User: The target is peptide deformylase from an unclassified Candidatus Omnitrophota.

Target sequence: MILPIRHVPDAILKTPTRPITTVTPEIHQLARDMIHTMHAAAGVGLAANQVGQPWQLFVASPDGQPGRELVLLNPVIVRRRGRLRLEEGCLSIPGIAAVVTRAAEVEVRAVTLEGKECALEGQELLARIFQHEIDHLNGLLFVDRLSWWNRQRALRAYRRQRKTLAQVSLPQ

Starting minibinder sequence: MEFEELTPEEEEELRREFRRRMERLRREYERKYEEVRERTGGSEEALIRLGIEFFKAQFDEFKDNPNLYRIYLKHMFRRKF

Predicted complex (target, then binder):
Amino acid sequence: MILPIRHVPDAILKTPTRPITTVTPEIHQLARDMIHTMHAAAGVGLAANQVGQPWQLFVASPDGQPGRELVLLNPVIVRRRGRLRLEEGCLSIPGIAAVVTRAAEVEVRAVTLEGKECALEGQELLARIFQHEIDHLNGLLFVDRLSWWNRQRALRAYRRQRKTLAQVSLPQ
Amino acid sequence: MEFEELTPEEEEELRREFRRRMERLRREYERKYEEVRERTGGSEEALIRLGIEFFKAQFDEFKDNPNLYRIYLKHMFRRKF
């Protein structure tokens, strides 16, 4: 099933998610729906709160193709190294992109859908995906990583874009 | 300072080269995926680690060629929007 993607300023995007203590059939179904939703939106990552779910779970697609998605539960960054500046966009802030500094390498602890603990190292763009999605699960958006001025510029542009779309959609 | 753009012909040749390299990597990792699946009985952890290896291989393939690296980044960026 394709789930509705929540957009700023939806409050769930600013709400830290809850740990998953049991990997239930419902969690398996959520992961499948999120994978389908991510691909339908042409994304490379998606966090559960972006689809209105309060659980600490994200999915990622390393090559953008179906069949080899990552599903990580309760992910925590335990180590960061280096620095890399690249442009980011977000499915929950459509039409907006900005350069964000992230760690160039991260080590993540997580739980798999099989319920097993794992530790994974991500580098470069994958490290960026991990950090971006884990930020979502902590109630943070990529614009929260920008300088004050760049954040205000990005949000002003986004609000202008939304105002234009709302005017086209108004009855009256 | 503006960056100068490639000609349409140069851009198309780079896109063809990008597609050739990506297709080669996909085929290589499809074979590795099948091998890992058979060897491990479909272990989720093993398949996750292979996915991470594939993503790293994509970066390594393009990182040292600035023009191909820009095309690779555009490919990844477009997927996020």
């Amino acid at each position: 099933m394709i789930l509705p993607i929540r957009h700023v300023p939806d409050a769930i995007l600013k709400t830290p998610t809850r740990p998953i203590t049991t990997v239930t059939p419902e969690i398996h179904q959520l992961a499948r729906d999120m994978i389908h939703t991510m691909h339908a939106a042409a994304g490379v990552g998606l966090a559960a709160n972006q689809v209105g779910q309060p659980w600490q779970l994200f999915v990622a697609s390393p090559d953008g193709q179906p069949g080899r998605e990552l599903v990580l539960l309760n992910p925590v960054i335990v180590r960061r190294r280096g620095r890399l500046r690249l442009e980011e966009g977000c499915l929950s802030i459509p039409g907006i992109a900005a350069v964000v500094t992230r760690a160039a390498e991260v080590e993540v602890r997580a739980v798999t859908l099989e319920g097993k603990e794992c530790a994974l190292e991500g580098q470069e763009l994958l490290a960026r995906i991990f950090q971006h999605e884990i930020d979502h699960l902590n109630g943070l958006l990529f614009v929260d990583r920008l300088s004050w001025w760049n954040r205000q510029r990005a949000l002003r542009a986004y609000r202008r874009q939304r105002k234009t779309l709302a005017q086209v959609s108004l009855p009256q | 300072m503006e960056f100068e753009e490639l000609t349409p012909e140069e851009e198309e040749e780079l896109r063809r080269e990008f597609r050739r390299r990506m297709e080669r990597l996909r085929r290589e990792y499809e074979r590795k995926y099948e091998e890992v699946r058979e060897r491990t009985g479909g272990s989720e952890e093993a398949l996750i680690r292979l996915g991470i290896e594939f993503f790293k291989a994509q970066f390594d393939e393009f990182k040292d060629n600035p023009n191909l690296y820009r095309i690779y980044l555009k490919h990844m960026f477009r997927r996020k929007f």

All structures and binding outcomes here come from computation, not from experiments.

What happens on changing binder arginine 79 to glutamine?

Reply: The substitution is predicted to be neutral. The starting design has no reliable placement on the target, so the contacts of Arg79, in helix 3, are unknown. Gln79 rests against target Val44, but this brings no overall gain, and the starting design remains the parent sequence.

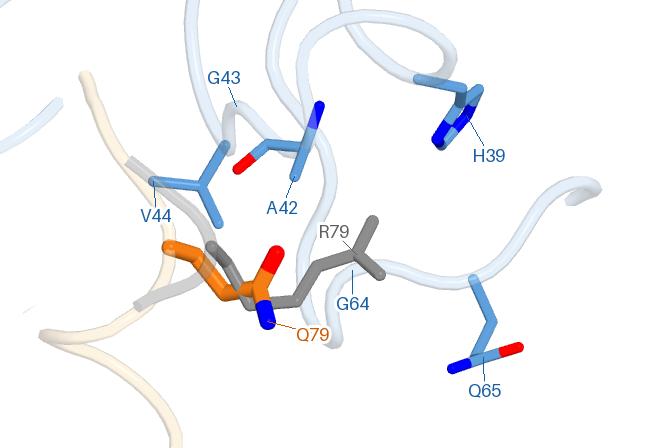
Arginine 79 to glutamine, with the old side chain in gray, the new one in orange and target residues, including Gly43, Val44 and Gln65, in blue. In every panel, a dashed line is a polar contact in that particular model; the text goes by what most predictions agree on, which may be fewer bonds.

User: What about arginine 49 to glycine?

Reply: This candidate scores below the parent sequence and is dropped. Neither is placed with confidence, so contacts cannot explain the difference. Glycine tends to destabilize helices and may loosen helix 2.

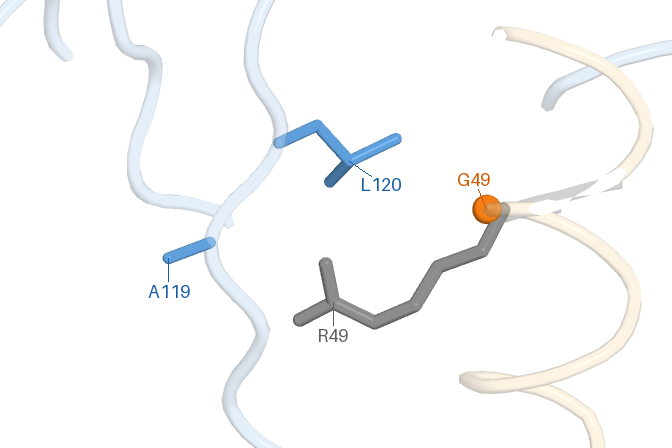
Arginine 49 to glycine, near target Ala119 and Leu120.

User: And glutamate 44 to lysine?

Reply: It ranks worse, so Glu44 stays. The substitution reverses a charge in helix 2, but with the binding mode uncertain before and after, the loss cannot be traced to a particular target residue.

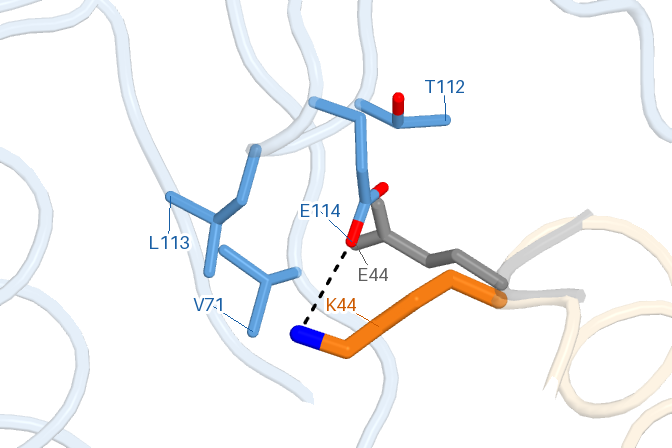
Glutamate 44 to lysine, beside target Thr112, Leu113 and Glu114.

User: How does arginine 78 to glycine fare?

Reply: Predicted affinity decreases, and Arg78 is retained. Again there are no dependable contacts to compare. One possibility is that glycine's flexibility frays the end of helix 3.

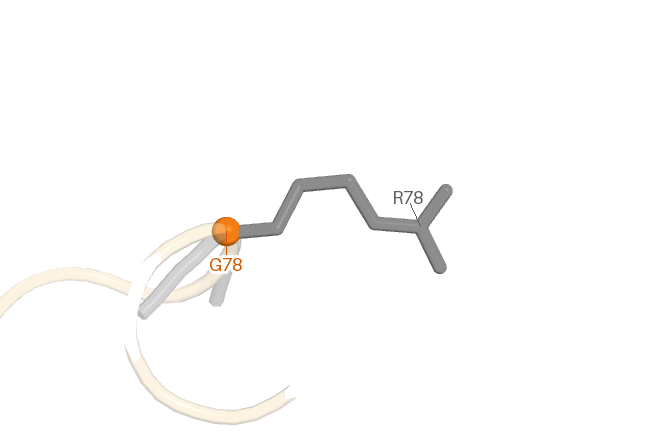
Arginine 78 to glycine, with no target residue near enough to show.

User: What does glutamine 58 to phenylalanine do?

Reply: It scores about level with the parent sequence and is not adopted. The role of Gln58 in helix 2 is unresolved, while Phe58 lies against target Asp63. A nonpolar ring is an indifferent partner for a carboxylate, which may be why nothing is gained.

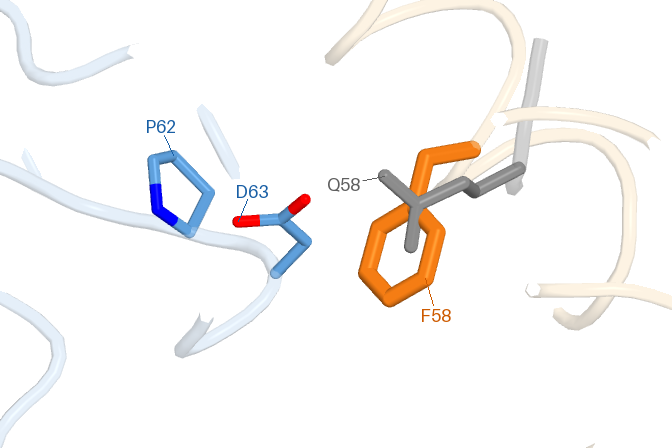
Glutamine 58 to phenylalanine, beside target Pro62 and Asp63.

User: And phenylalanine 54 to tyrosine?

Reply: Predicted affinity is essentially unchanged, so Phe54 stays. Its contacts in the parent sequence are unknown, and Tyr54 only grazes target Asp63 from helix 2. The added hydroxyl seems to find little to do.

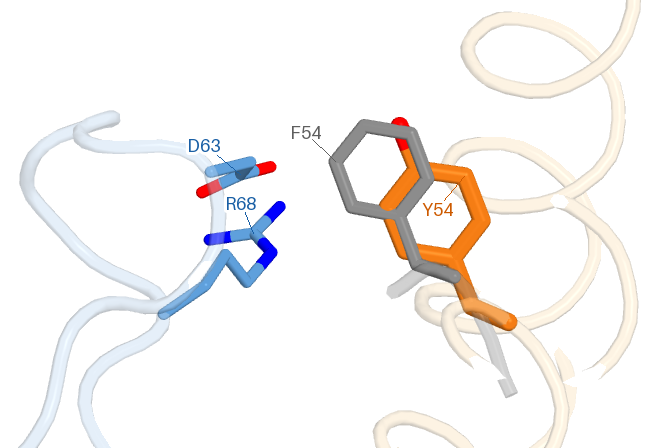
Phenylalanine 54 to tyrosine, near target Asp63 and Arg68.

User: What about methionine 76 to valine?

Reply: The candidate ranks about the same and is set aside. Val76, in helix 3, meets target Leu125, a reasonable hydrophobic pairing. Without a trustworthy placement for Met76, it is unclear what that contact replaces.

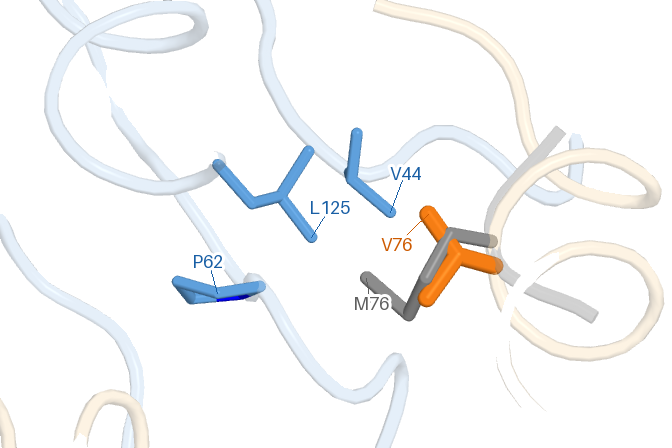
Methionine 76 to valine, with target Val44, Pro62 and Leu125.

User: How does glutamate 30 to alanine fare?

Reply: It scores above the starting design and becomes the parent sequence. The binder now has a credible placement, although Ala30, in helix 1, only brushes target Arg68. So slight a contact hardly explains the gain. Alanine may stabilize the helix, or removing a long, charged side chain may help the surfaces meet.

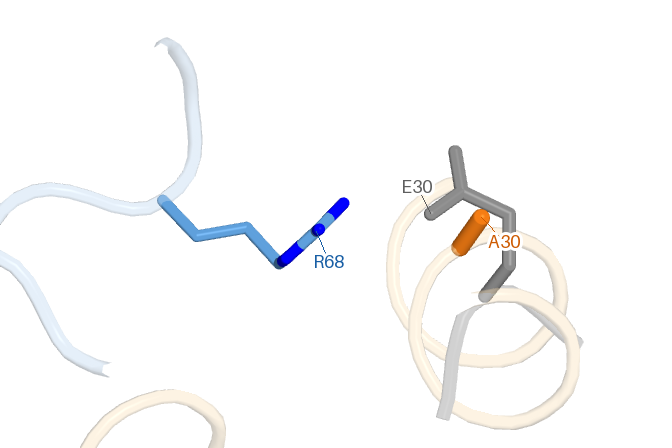
Glutamate 30 to alanine, near target Arg68.

User: With Ala30 in place, what does tyrosine 33 to phenylalanine do?

Reply: Predicted affinity decreases sharply, and Tyr33 is kept. In helix 1, Tyr33 leans on target Arg68, whereas the Phe33 candidate has no well-defined binding mode. Only a hydroxyl is removed, which suggests that the ring's polarity matters beside the arginine, though no hydrogen bond is modelled there.

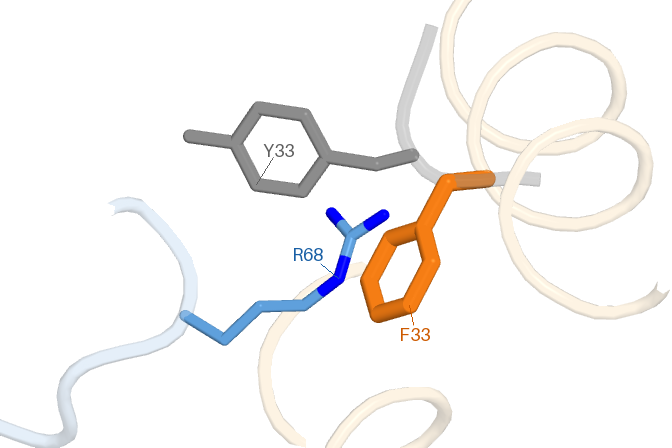
Tyrosine 33 to phenylalanine, beside target Arg68.

User: And isoleucine 52 to aspartate?

Reply: This ranks far worse and is rejected. Ile52 reaches from helix 2 to target Leu120 and Leu126, and with aspartate the binder no longer docks convincingly. Burying a charge against two leucines is probably costly.

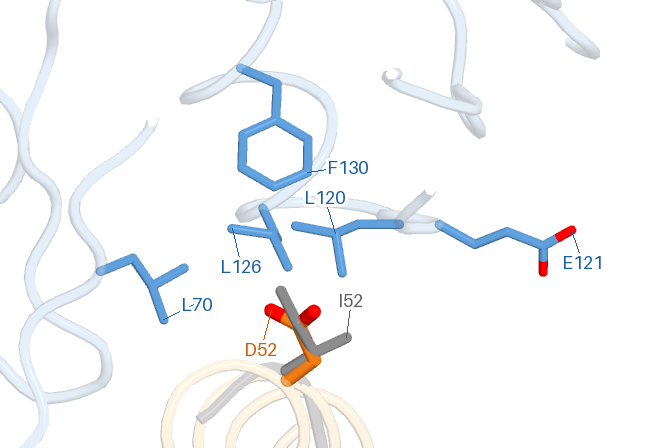
Isoleucine 52 to aspartate, overlaid on the parent sequence's pose, with target Leu70, Leu120, Leu126 and Phe130.

User: What about arginine 26 to lysine?

Reply: The substitution is predicted to be strongly deleterious and is discarded. Arg26, in helix 1, forms a salt bridge with target Asp63, hydrogen bonds to that residue's backbone and touches target Gln65. Lysine keeps the charge, yet the placement becomes uncertain, so hydrogen-bond geometry may count for more than charge.

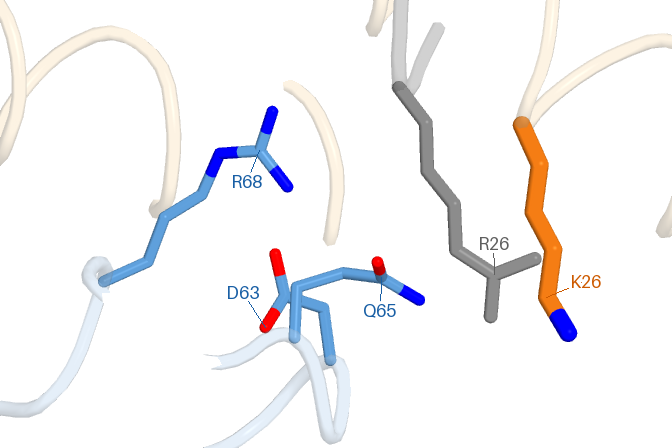
Arginine 26 to lysine, with target Asp63, Gln65 and Arg68.

User: How does arginine 49 to aspartate do?

Reply: It scores far below the parent sequence, so Arg49 stays. The arginine hydrogen bonds to the backbone of target Ala119 and lies along target Leu120, while the Asp49 candidate cannot be placed reliably. Aspartate, like glycine earlier, lacks arginine's reach and side-chain donors and suits a helix less well, which could account for both losses.

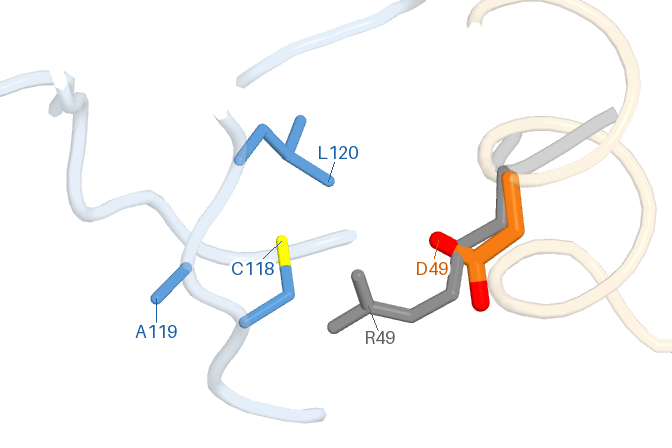
Arginine 49 to aspartate, overlaid on the parent sequence's pose, with target Cys118, Ala119 and Leu120.

User: And arginine 26 to glutamate?

Reply: Predicted affinity decreases greatly, leaving the parent sequence unchanged. Arginine's contacts with target Asp63 and Gln65 give way to an unresolved interface. Repulsion from Asp63 may contribute, but the lysine result suggests that charge is not the whole explanation.

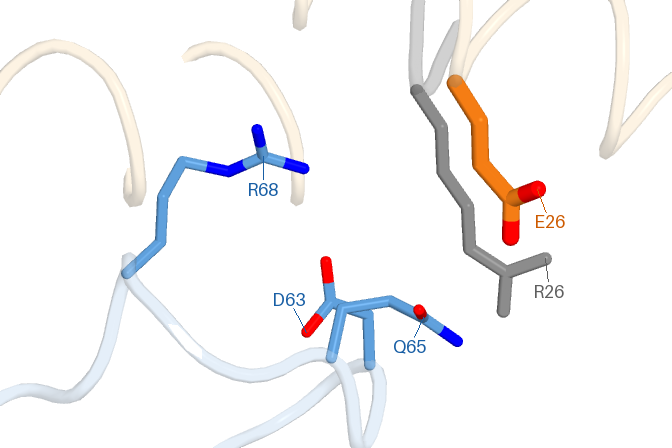
Arginine 26 to glutamate, with target Asp63, Gln65 and Arg68.

User: What does phenylalanine 81 to isoleucine do?

Reply: It is predicted to be beneficial, and Ile81 joins Ala30 in the parent sequence. At the tip of the binder's C-terminal loop, Phe81 contacts only target Glu88. Ile81 keeps that contact, adds target Val44, Arg128, Ile129 and His132, and hydrogen bonds to His132 through its own backbone. The smaller, branched side chain appears to fit a partly hydrophobic site that the ring does not enter.

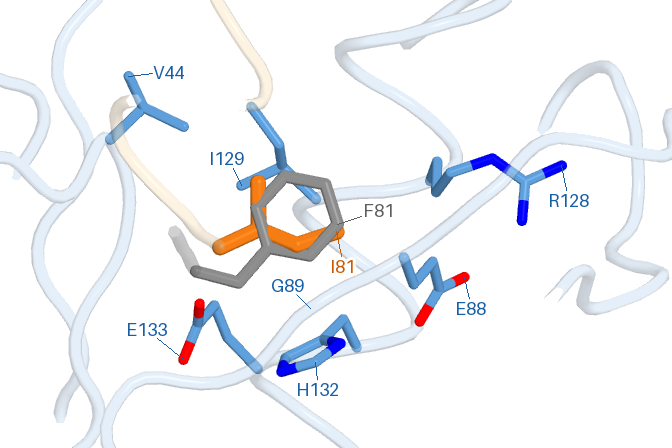
Phenylalanine 81 to isoleucine, among target Val44, Glu88, Arg128, Ile129 and His132.

User: And phenylalanine 55 to isoleucine?

Reply: The candidate ranks far worse, so Phe55 is retained. From helix 2, the ring nestles against target Ser61, Pro62, Leu126 and Ile129, and with isoleucine no convincing pose remains. Hydrophobicity alone seems insufficient here, and the ring's breadth may be needed to span these residues.

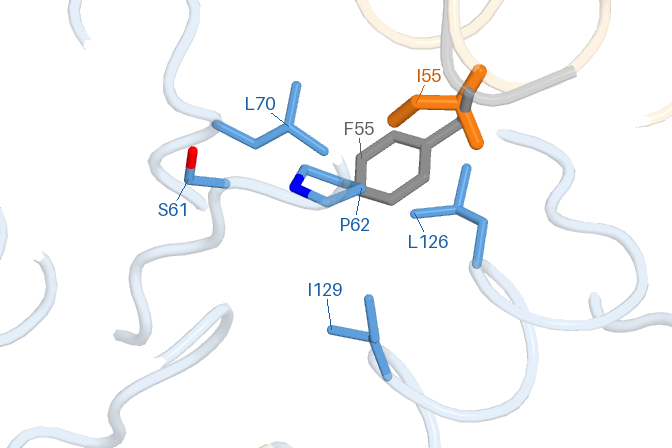
Phenylalanine 55 to isoleucine, among target Ser61, Pro62, Leu70, Leu126 and Ile129.

User: What about arginine 26 to serine?

Reply: It scores far above the parent sequence and replaces it. Ser26 trades arginine's salt bridge with target Asp63 and contact with target Gln65 for a hydrogen bond to Asp63.

Elsewhere, binder Arg37 and Arg79 gain hydrogen bonds to the backbones of target Gly67 and Ser61, respectively, and binder Phe55 reaches target Val44. Binder Glu44 loses its packing and hydrogen bond with target Thr112, along with its hydrogen bond to the backbone of target Leu113.

A short hydrogen-bond donor may let the binder settle in a way that the longer arginine, lysine and glutamate do not. The lysine and glutamate candidates lack Ile81, however, so that comparison is imperfect.

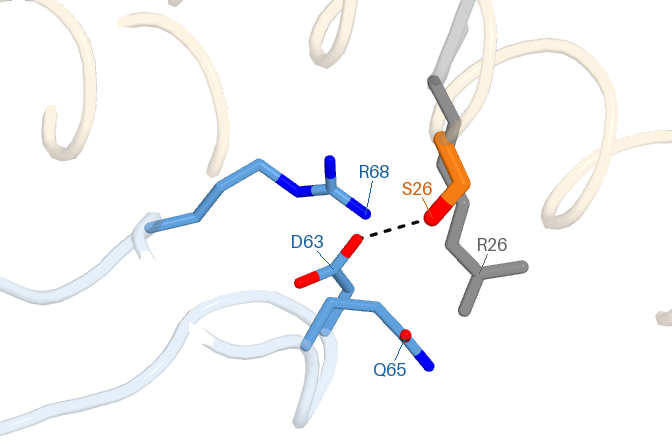
Arginine 26 to serine, with target Asp63, Gln65 and Arg68.

User: Which design is best overall?

Reply: The one combining Ser26, Ala30 and Ile81. It ranks far better than the starting design, and its interface is predicted with confidence.

Final sequence: MEFEELTPEEEEELRREFRRRMERLSREYARKYEEVRERTGGSEEALIRLGIEFFKAQFDEFKDNPNLYRIYLKHMFRRKI

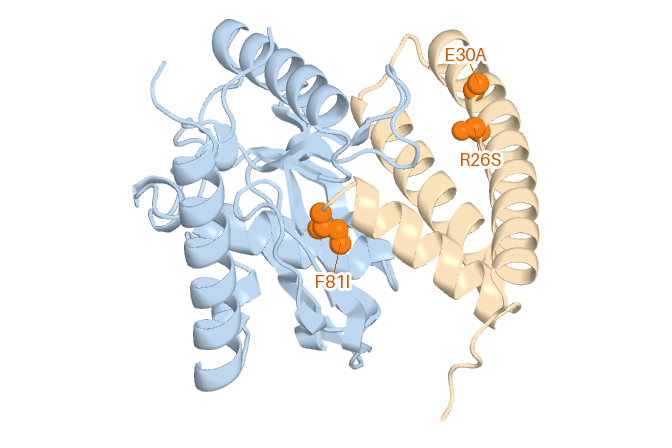
The whole final complex, with the target in pale blue, the binder in pale orange and the side chains that differ from the start as orange spheres.

User: What does this target want from a binder?

Reply: The predictions favor a hydrophobic face on binder helix 2, with an aliphatic Ile52 against target Leu120 and Leu126, and an aromatic Phe55 spanning target Val44, Ser61, Pro62, Leu70, Leu126 and Ile129. Binder Ile48 extends this face to target Leu72 and Leu120, though no substitution tests it. At the C-terminus, branched Ile81 is preferred to phenylalanine beside target Arg128, Ile129 and His132.

Around these contacts, the models favor well-placed polar groups: a short Ser26 donating to target Asp63, a long Arg49 reaching the backbone of target Ala119, and Tyr33 against target Arg68, with a small Ala30 nearby. Binder Arg37, Gln58, Arg79 and Lys80 also hydrogen bond to the backbone of target loops. Their individual value is uncertain, since the neutral substitutions at 58 and 79 come from a parent sequence with no reliable pose.

The predictions argue against aspartate at binder positions 49 and 52, lysine or glutamate at 26, lysine at 44, glycine at helical positions 49 and 78, and removing either the hydroxyl of Tyr33 or the ring of Phe55.